Engineer: The target is a phage tail assembly protein from Mycobacteroides: MSNTFNLSDMVADADQKYAPVAIDLGGGDVVILRNVLRIKPGPRKEALSLIKQIQSLTESTDEGAEMSEEDLDAVNELQEKILYLAADKPELLNNAVGGDPMIIMEIFNRWMESTQAGEASSSES

The starting minibinder is: FKKYRPLLERLQREAREALAGVTGPGADEVHEIAEMQVLLAWLRALYGVLERQMYDYYYLGRPAHR

The predicted pose of the binder on its target:
């Protein structure tokens, strides 16, 4: 059988190519944030909708412009929701982060870096 | 300067042009992923500004001065 493929091996290969972000919560608990290419279609469509809302809220931001406190709260909440759509264990992530806005911002940035780096790493130049 | 908005508009245009011929089964997902990547690239470009403002708000407290 020359065209038989092992699904577990194929999943592992995709995970290497489109690397997730692993968040070590301590005590043996780890949460995985999926690359955008690995998020299932339903949650991915919802994540895009939330990203568009962030874009709308930050649209007036330029060098020197300040967002209102209300808009900063809204962006931070949207970032949190997107992370939960990417996470394999969103309840565990929520409990560990506890709504800390700067931790959410940092995790979101790491997730964005990983998703973009995965794209770059798979490109042949 | 509003360099972030022109960057977003340029990235969106380039993605639309690159994908103009992509049709058929699965095209909607390709366009969806491309749109996500464009918006995430743009958000990464403004990350430093956003982080500074959130830090000022959440850790340093913004003055209630008008």
């Amino acid at each position: 059988m020359s065209n038989t493929f092992n699904l577990s091996d194929m999943v592992a290969d995709a995970d290497q190519k489109y690397a997730p972000v692993a968040i070590d919560l301590g005590g043996g608990d780890v949460v995985i944030l999926r690359n955008v290419l690995r998020i299932k279609p339903g949650p991915r469509k919802e994540a895009l909708s939330l990203i568009k809302q962030i874009q709308s809220l930050t649209e007036s931001t330029d060098e020197g412009a300040e967002m209102s406190e209300e808009d900063l709260d809204a962006v931070n909440e949207l970032q949190e929701k997107i992370l939960y759509l990417a996470a394999d264990k969103p309840e565990l992530l929520n409990n560990a982060v506890g709504g800390d806005p700067m931790i959410i911002m940092e995790i979101f940035n790491r997730w964005m870096e990983s998703t973009q780096a995965g794209e770059a790493s798979s490109s042949e130049s | 300067f509003k360099k972030y908005r022109p960057l977003l508009e340029r990235l969106q245009r380039e993605a639309r042009e690159a994908l103009a011929g992509v049709t058929g089964p699965g095209a909607d997902e390709v366009h969806e992923i491309a749109e996500m990547q464009v918006l995430l690239a743009w958000l990464r470009a403004l990350y430093g500004v956003l982080e500074r403002q959130m830090y000022d708000y959440y850790y340093l407290g913004r003055p209630a001065h008008r």

Analyst: Every structure and binding outcome here is predicted from modeled complexes, not measured.

Engineer: The first design mutates the binder with Y4->I, R5->N, E35->D and L50->Q. These residues touch, respectively, the target's D62, E59 backbone, L48 and K52, and V75 and M105. What happens?

Analyst: It is predicted to bind far more weakly, with no reliable placement on the target. Putting polar glutamine against hydrophobic residues may hurt, as may shortening the salt-bridge partner of target K52, but the causes can't be separated.

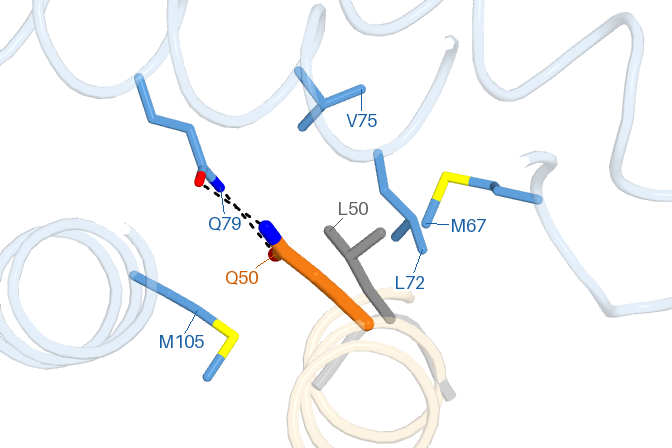
L50->Q near target V75 and M105, with the old side chain gray, the new one orange and target residues blue. Here and below, any dashes link polar atoms that lie close in one sampled model; the text follows the consensus of the predictions, so the two can differ.

Engineer: What about M36->Q, L40->F, L43->T and E51->D? On the target, the methionine meets V36, R44 and L48, the first leucine I51, W111 and M112, the second I54, and the glutamate M105.

Analyst: This is a much poorer predicted binder, and its position is also uncertain. Adding polarity and bulk to a largely hydrophobic patch could spoil the fit.

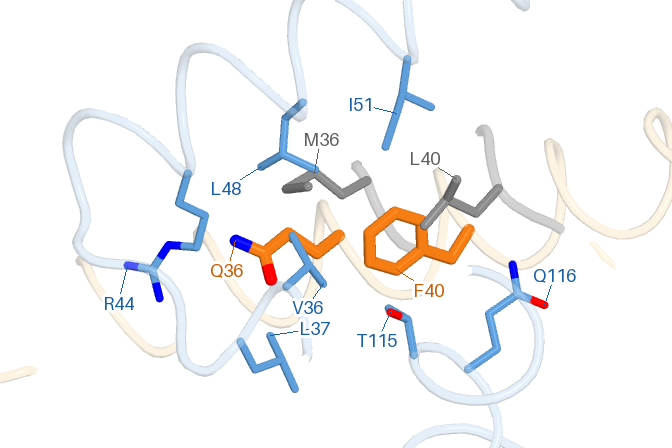
L40->F and M36->Q among target V36, R44, L48 and I51.

Engineer: Next come Q37->Y, L43->G, Y47->F and V49->E. The originals lie against the target's E119, I54, M105 and N109, and T61, in that order.

Analyst: Together they are predicted to destabilize the complex. The tyrosine reaches target V36 and T115 and the phenylalanine adds M112, but the glycine loses I54 and the glutamate finds no lasting partner. Glycine is a plausible culprit, since it removes packing and favors helices poorly.

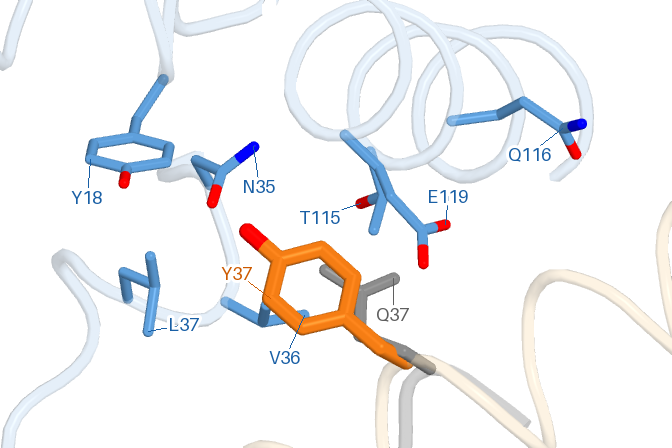
Q37->Y near target V36, T115 and E119.

Engineer: Now take F1->P, E29->R, Y47->S and M54->F. On the target, F1 grazes D62 and E63, E29 forms a salt bridge with R44, Y47 rests on M105 and N109, and M54 meets V75, N76 and M105.

Analyst: The combination is predicted to bind more tightly and becomes the best design so far. The phenylalanine extends to target L72 and Q79. Yet proline and serine make little contact, and the arginine sits near the like charge of target R44, so the source of the gain is unclear.

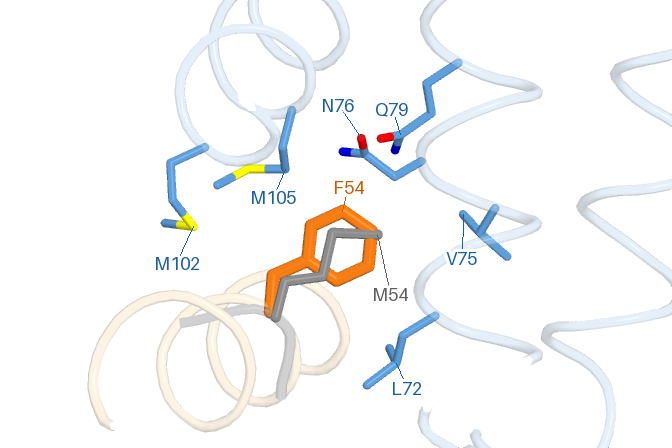
M54->F among target L72, V75, N76, Q79 and M105.

Engineer: On that design, what does W42->Y do? The tryptophan leans on target Q55.

Analyst: It is predicted to stabilize the complex, so it is carried forward. Tyrosine keeps Q55 and hydrogen-bonds to target D62. Its hydroxyl probably suits this acidic edge, while the ring preserves packing.

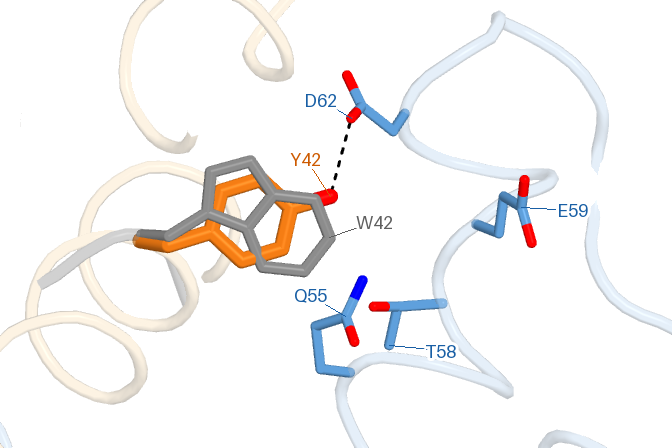
W42->Y beside target Q55 and D62.

Engineer: And Q37->M, where the binder has a backbone hydrogen bond to target Q116?

Analyst: Predicted binding is about the same, so glutamine stays. Methionine settles against target V36 and T115, perhaps trading one modest interaction for another.

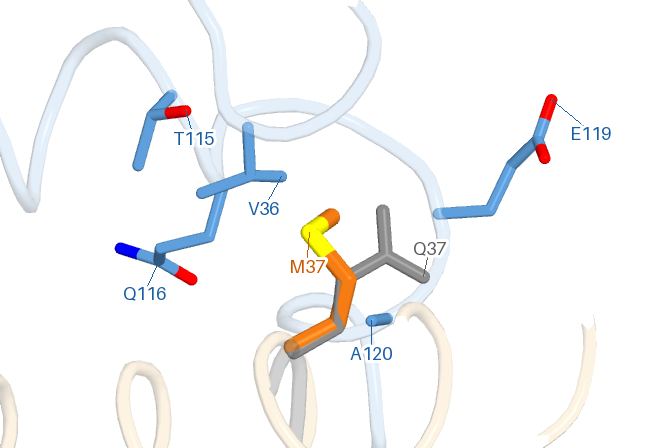
Q37->M near target V36, T115 and Q116.

Engineer: Binder Q53 hydrogen-bonds to the target's T61 and M67 backbone, and touches its E66 and L72. How does Q53->E fare?

Analyst: It is neither a better nor a poorer predicted binder, and isn't kept. Glutamate has a similar shape and retains those hydrogen bonds, which likely explains the tolerance.

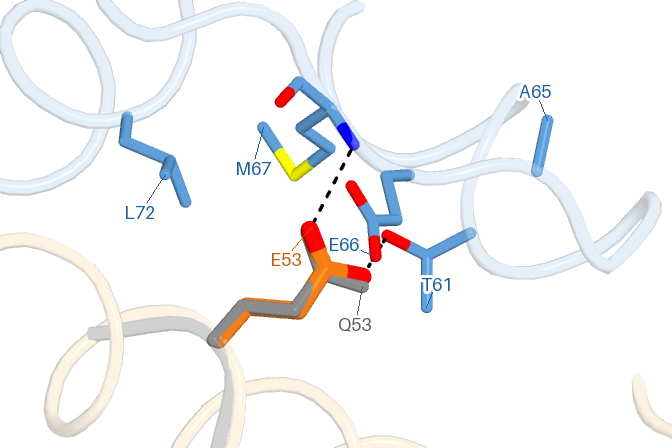
Q53->E beside target T61, E66 and M67.

Engineer: R66->S changes the binder's last residue, which has no persistent target contact.

Analyst: The predicted stability hardly moves, and arginine remains. Serine finds no partner either, as might be expected of a free tail.

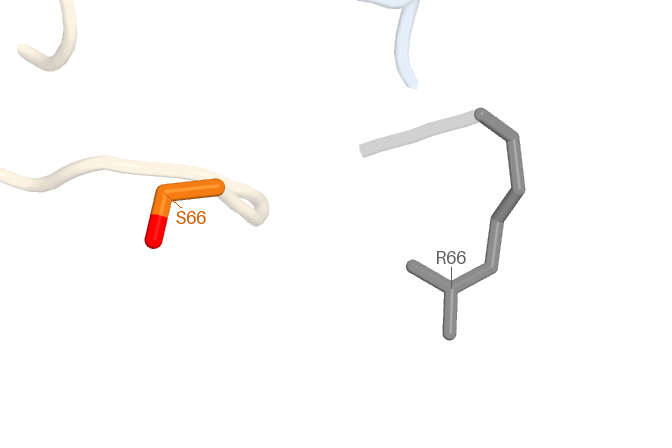
R66->S, with the old binder laid onto the new pose and no target residue close enough to draw.

Engineer: What about E51->Q? That glutamate lies against target M105.

Analyst: The design is predicted to bind about as tightly, so the mutation is left out. Glutamine keeps the contact, suggesting that the charge matters little here.

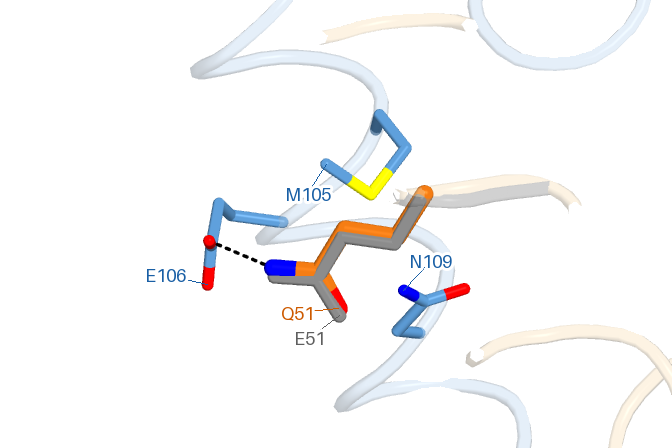
E51->Q near target M105, E106 and N109.

Engineer: Next is V49->D, replacing a valine that rests on target T61.

Analyst: This is a better predicted binder and becomes the best design so far. Aspartate only brushes T61, but binder K3 gains backbone hydrogen bonds with target D62, and binder Y4 returns to that residue. The benefit may come from a repositioned N-terminus, though the local contacts don't explain how.

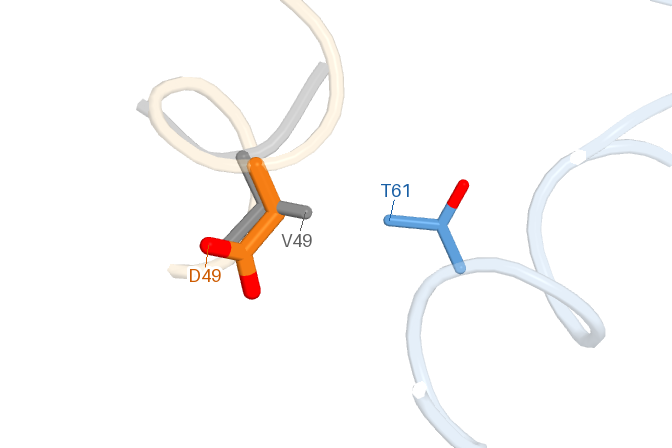
V49->D beside target T61.

Engineer: Suppose F54->M restores the original residue. The ring currently touches target L72, V75, N76, Q79 and M105.

Analyst: Predicted binding is essentially unchanged, and phenylalanine stays. Methionine gives up L72 and Q79 but holds the rest. The ring's extra contacts therefore seem dispensable, and can't be credited with the earlier gain.

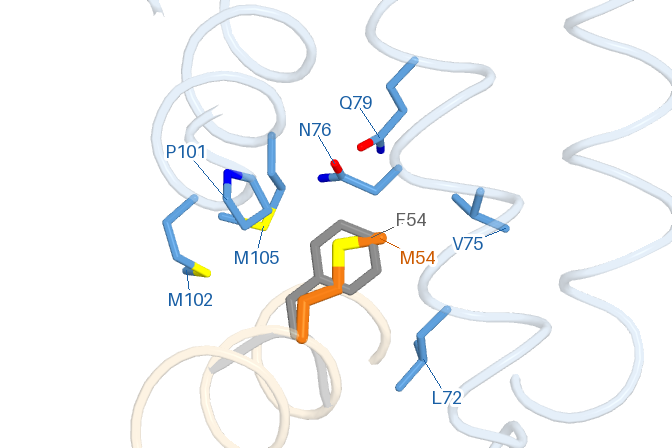
F54->M among target L72, V75, N76, Q79 and M105.

Engineer: And H65->Q, where the histidine skims the target's E66, M67 and S68?

Analyst: It makes no clear difference to predicted stability and isn't adopted. Glutamine just grazes target E66, so this tail position probably contributes little.

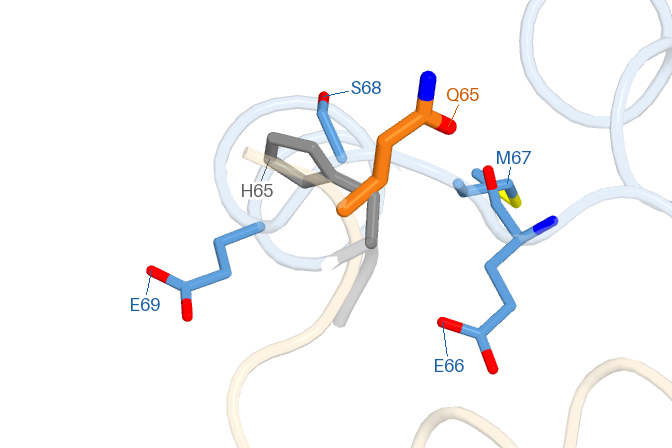
H65->Q near target E66, M67 and S68.

Engineer: How about Q53->I? The glutamine still hydrogen-bonds to target T61 and the M67 backbone.

Analyst: That is predicted to bind more weakly. Isoleucine touches target T61 and L72, but its side chain cannot hydrogen-bond. Since glutamate was tolerated, a polar tip appears to be what counts.

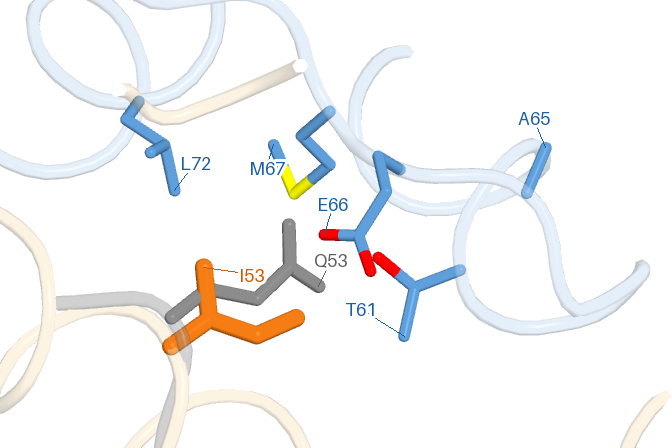
Q53->I near target T61, M67 and L72.

Engineer: Now combine R29->E, Y42->W, S47->Y and H65->R. On the target, R29 touches R44 and hydrogen-bonds to the L37 backbone, Y42 engages Q55 and D62, S47 brushes N109 and M112, and H65 skims E66 through S68.

Analyst: These are predicted to destabilize the complex greatly. The salt bridge to target R44 and the tyrosine's contact with target M105 return, but binder positions 3 and 42 lose their hydrogen bonds to target D62. Undoing W42->Y probably contributes, though no mutation is isolated here.

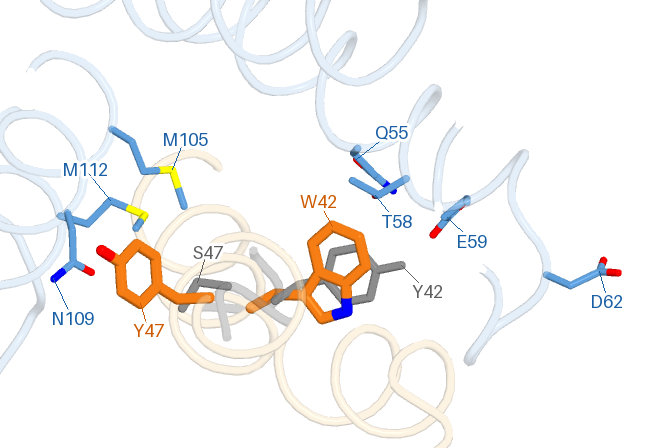
Y42->W and S47->Y with target Q55, D62, M105 and N109.

Engineer: What does L39->M do? The leucine sits against target I51 and K52.

Analyst: It gives a far poorer predicted binder. Methionine keeps I51 but swaps K52 for target Q55, while binder K3 and Y4 lose hydrogen bonds to target D62. Leucine's compact, branched shape may set how the helix sits.

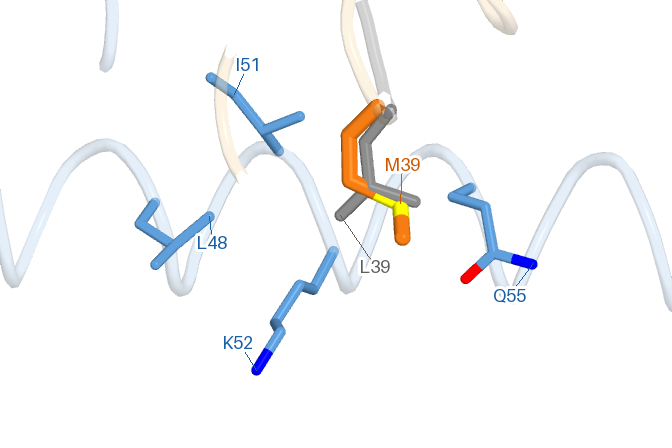
L39->M among target I51, K52 and Q55.

Engineer: Consider K3->H, L39->K, Q53->L and Y57->F. On the target, K3 bonds to D62, L39 meets I51 and K52, Q53 bonds to T61 and M67, and Y57 touches E69 and L72 and bonds to D73.

Analyst: The design is predicted to bind much more weakly, with no dependable docking position. It removes hydrogen-bonding groups at 53 and 57 and puts a positive charge near target K52. Any of these could contribute.

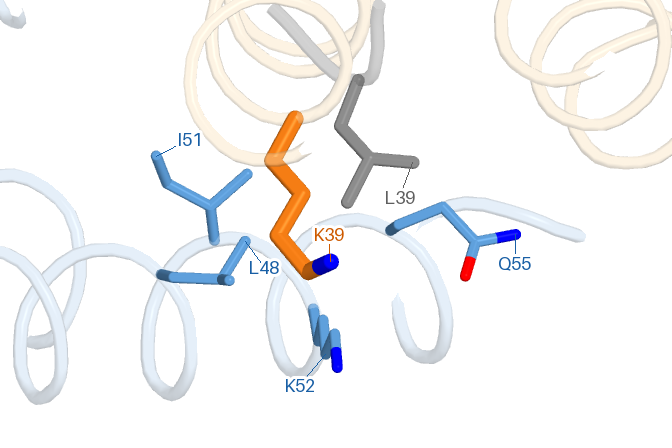
L39->K laid onto the earlier design's pose, near target I51 and K52.

Engineer: What about R5->L, at a residue with a backbone hydrogen bond to target D62?

Analyst: Predicted binding is weaker. Leucine rests on target E59 instead, and binder K3 loses its bonds to D62. Arginine's positive charge probably suits this acidic stretch better.

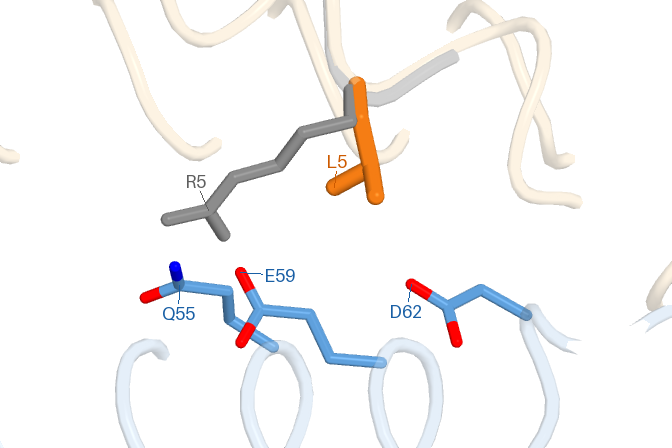
R5->L near target E59 and D62.

Engineer: And F54->L, replacing the ring that spans target L72, V75, N76, Q79 and M105?

Analyst: It is predicted to destabilize the complex severely. Leucine retains only M105, and the binder's K3 and Y4 bonds to target D62 disappear. Methionine was tolerated, so enough reach to meet V75 and N76 seems more important than aromaticity.

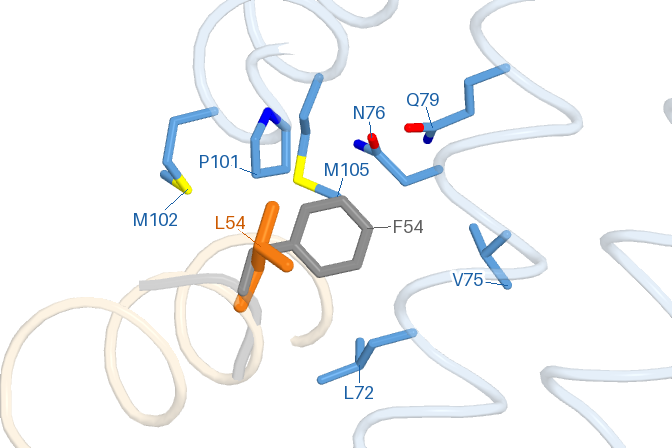
F54->L among target V75, N76 and M105.

Engineer: How does L43->F fare? The leucine contacts target I54.

Analyst: It is a much poorer predicted binder. Phenylalanine adds target I51, Q55 and M112, but binder K2 and K3 lose their hold on target D62. The larger ring may push the helix out of position, so more local contact need not help.

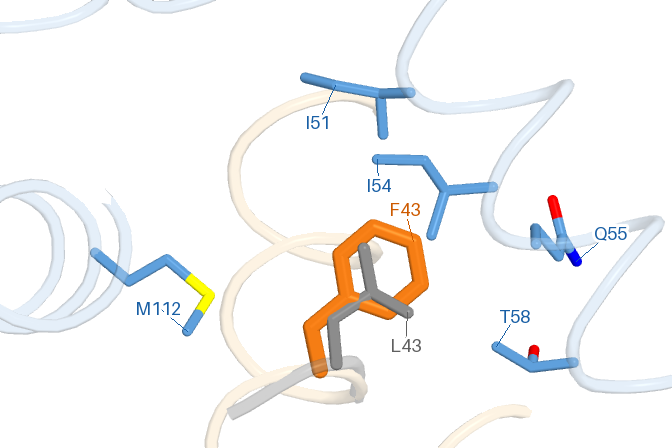
L43->F among target I51, I54, Q55 and M112.

Engineer: Which design is best overall?

Analyst: The one carrying F1->P, E29->R, W42->Y, Y47->S, V49->D and M54->F, which is predicted to bind far more tightly than the start, with a confidently modeled interface: PKKYRPLLERLQREAREALAGVTGPGADRVHEIAEMQVLLAYLRALSGDLERQFYDYYYLGRPAHR

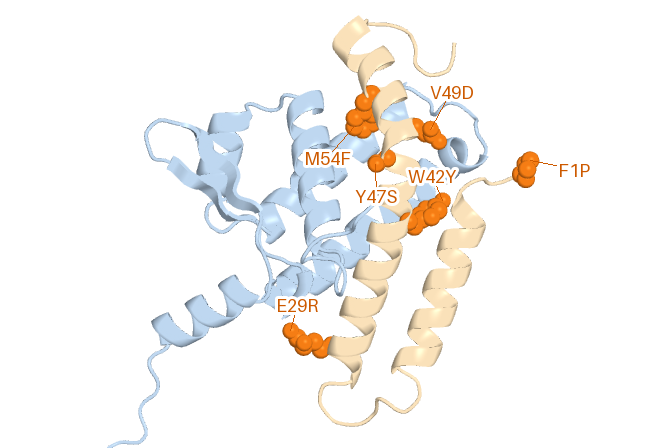
The whole final complex, with the target pale blue, the binder pale orange and the changed side chains as orange spheres.

Engineer: So what does this target want from a binder?

Analyst: The predictions favor a helix with closely fitted hydrophobic side chains: leucine at 39 against target I51 and K52, leucine at 43 against target I54, and phenylalanine or methionine at 54 reaching target V75, N76 and M105. Binder M36 and L40 extend that surface, though neither was changed alone.

Around it, they favor polar anchors: tyrosine at 42 and the binder's N-terminal backbone bonding to target D62, arginine at 5, and glutamine or glutamate at 53 bonding to target T61 and M67. Aspartate at 49 appears to help indirectly. Binder E32 and E35 pair with target R44 and K52, and binder Y57 and Y58 with target D73, although their individual worth is untested. Binder positions 37, 51, 65 and 66 tolerate the single mutations tried.

The predictions argue against methionine at 39, extra bulk at 43, shorter reach at 54, and hydrophobic replacements at 5 or 53. Several poorer predicted binders also loosen their grip on target D62, even after distant mutations, so each change is best judged across the whole interface.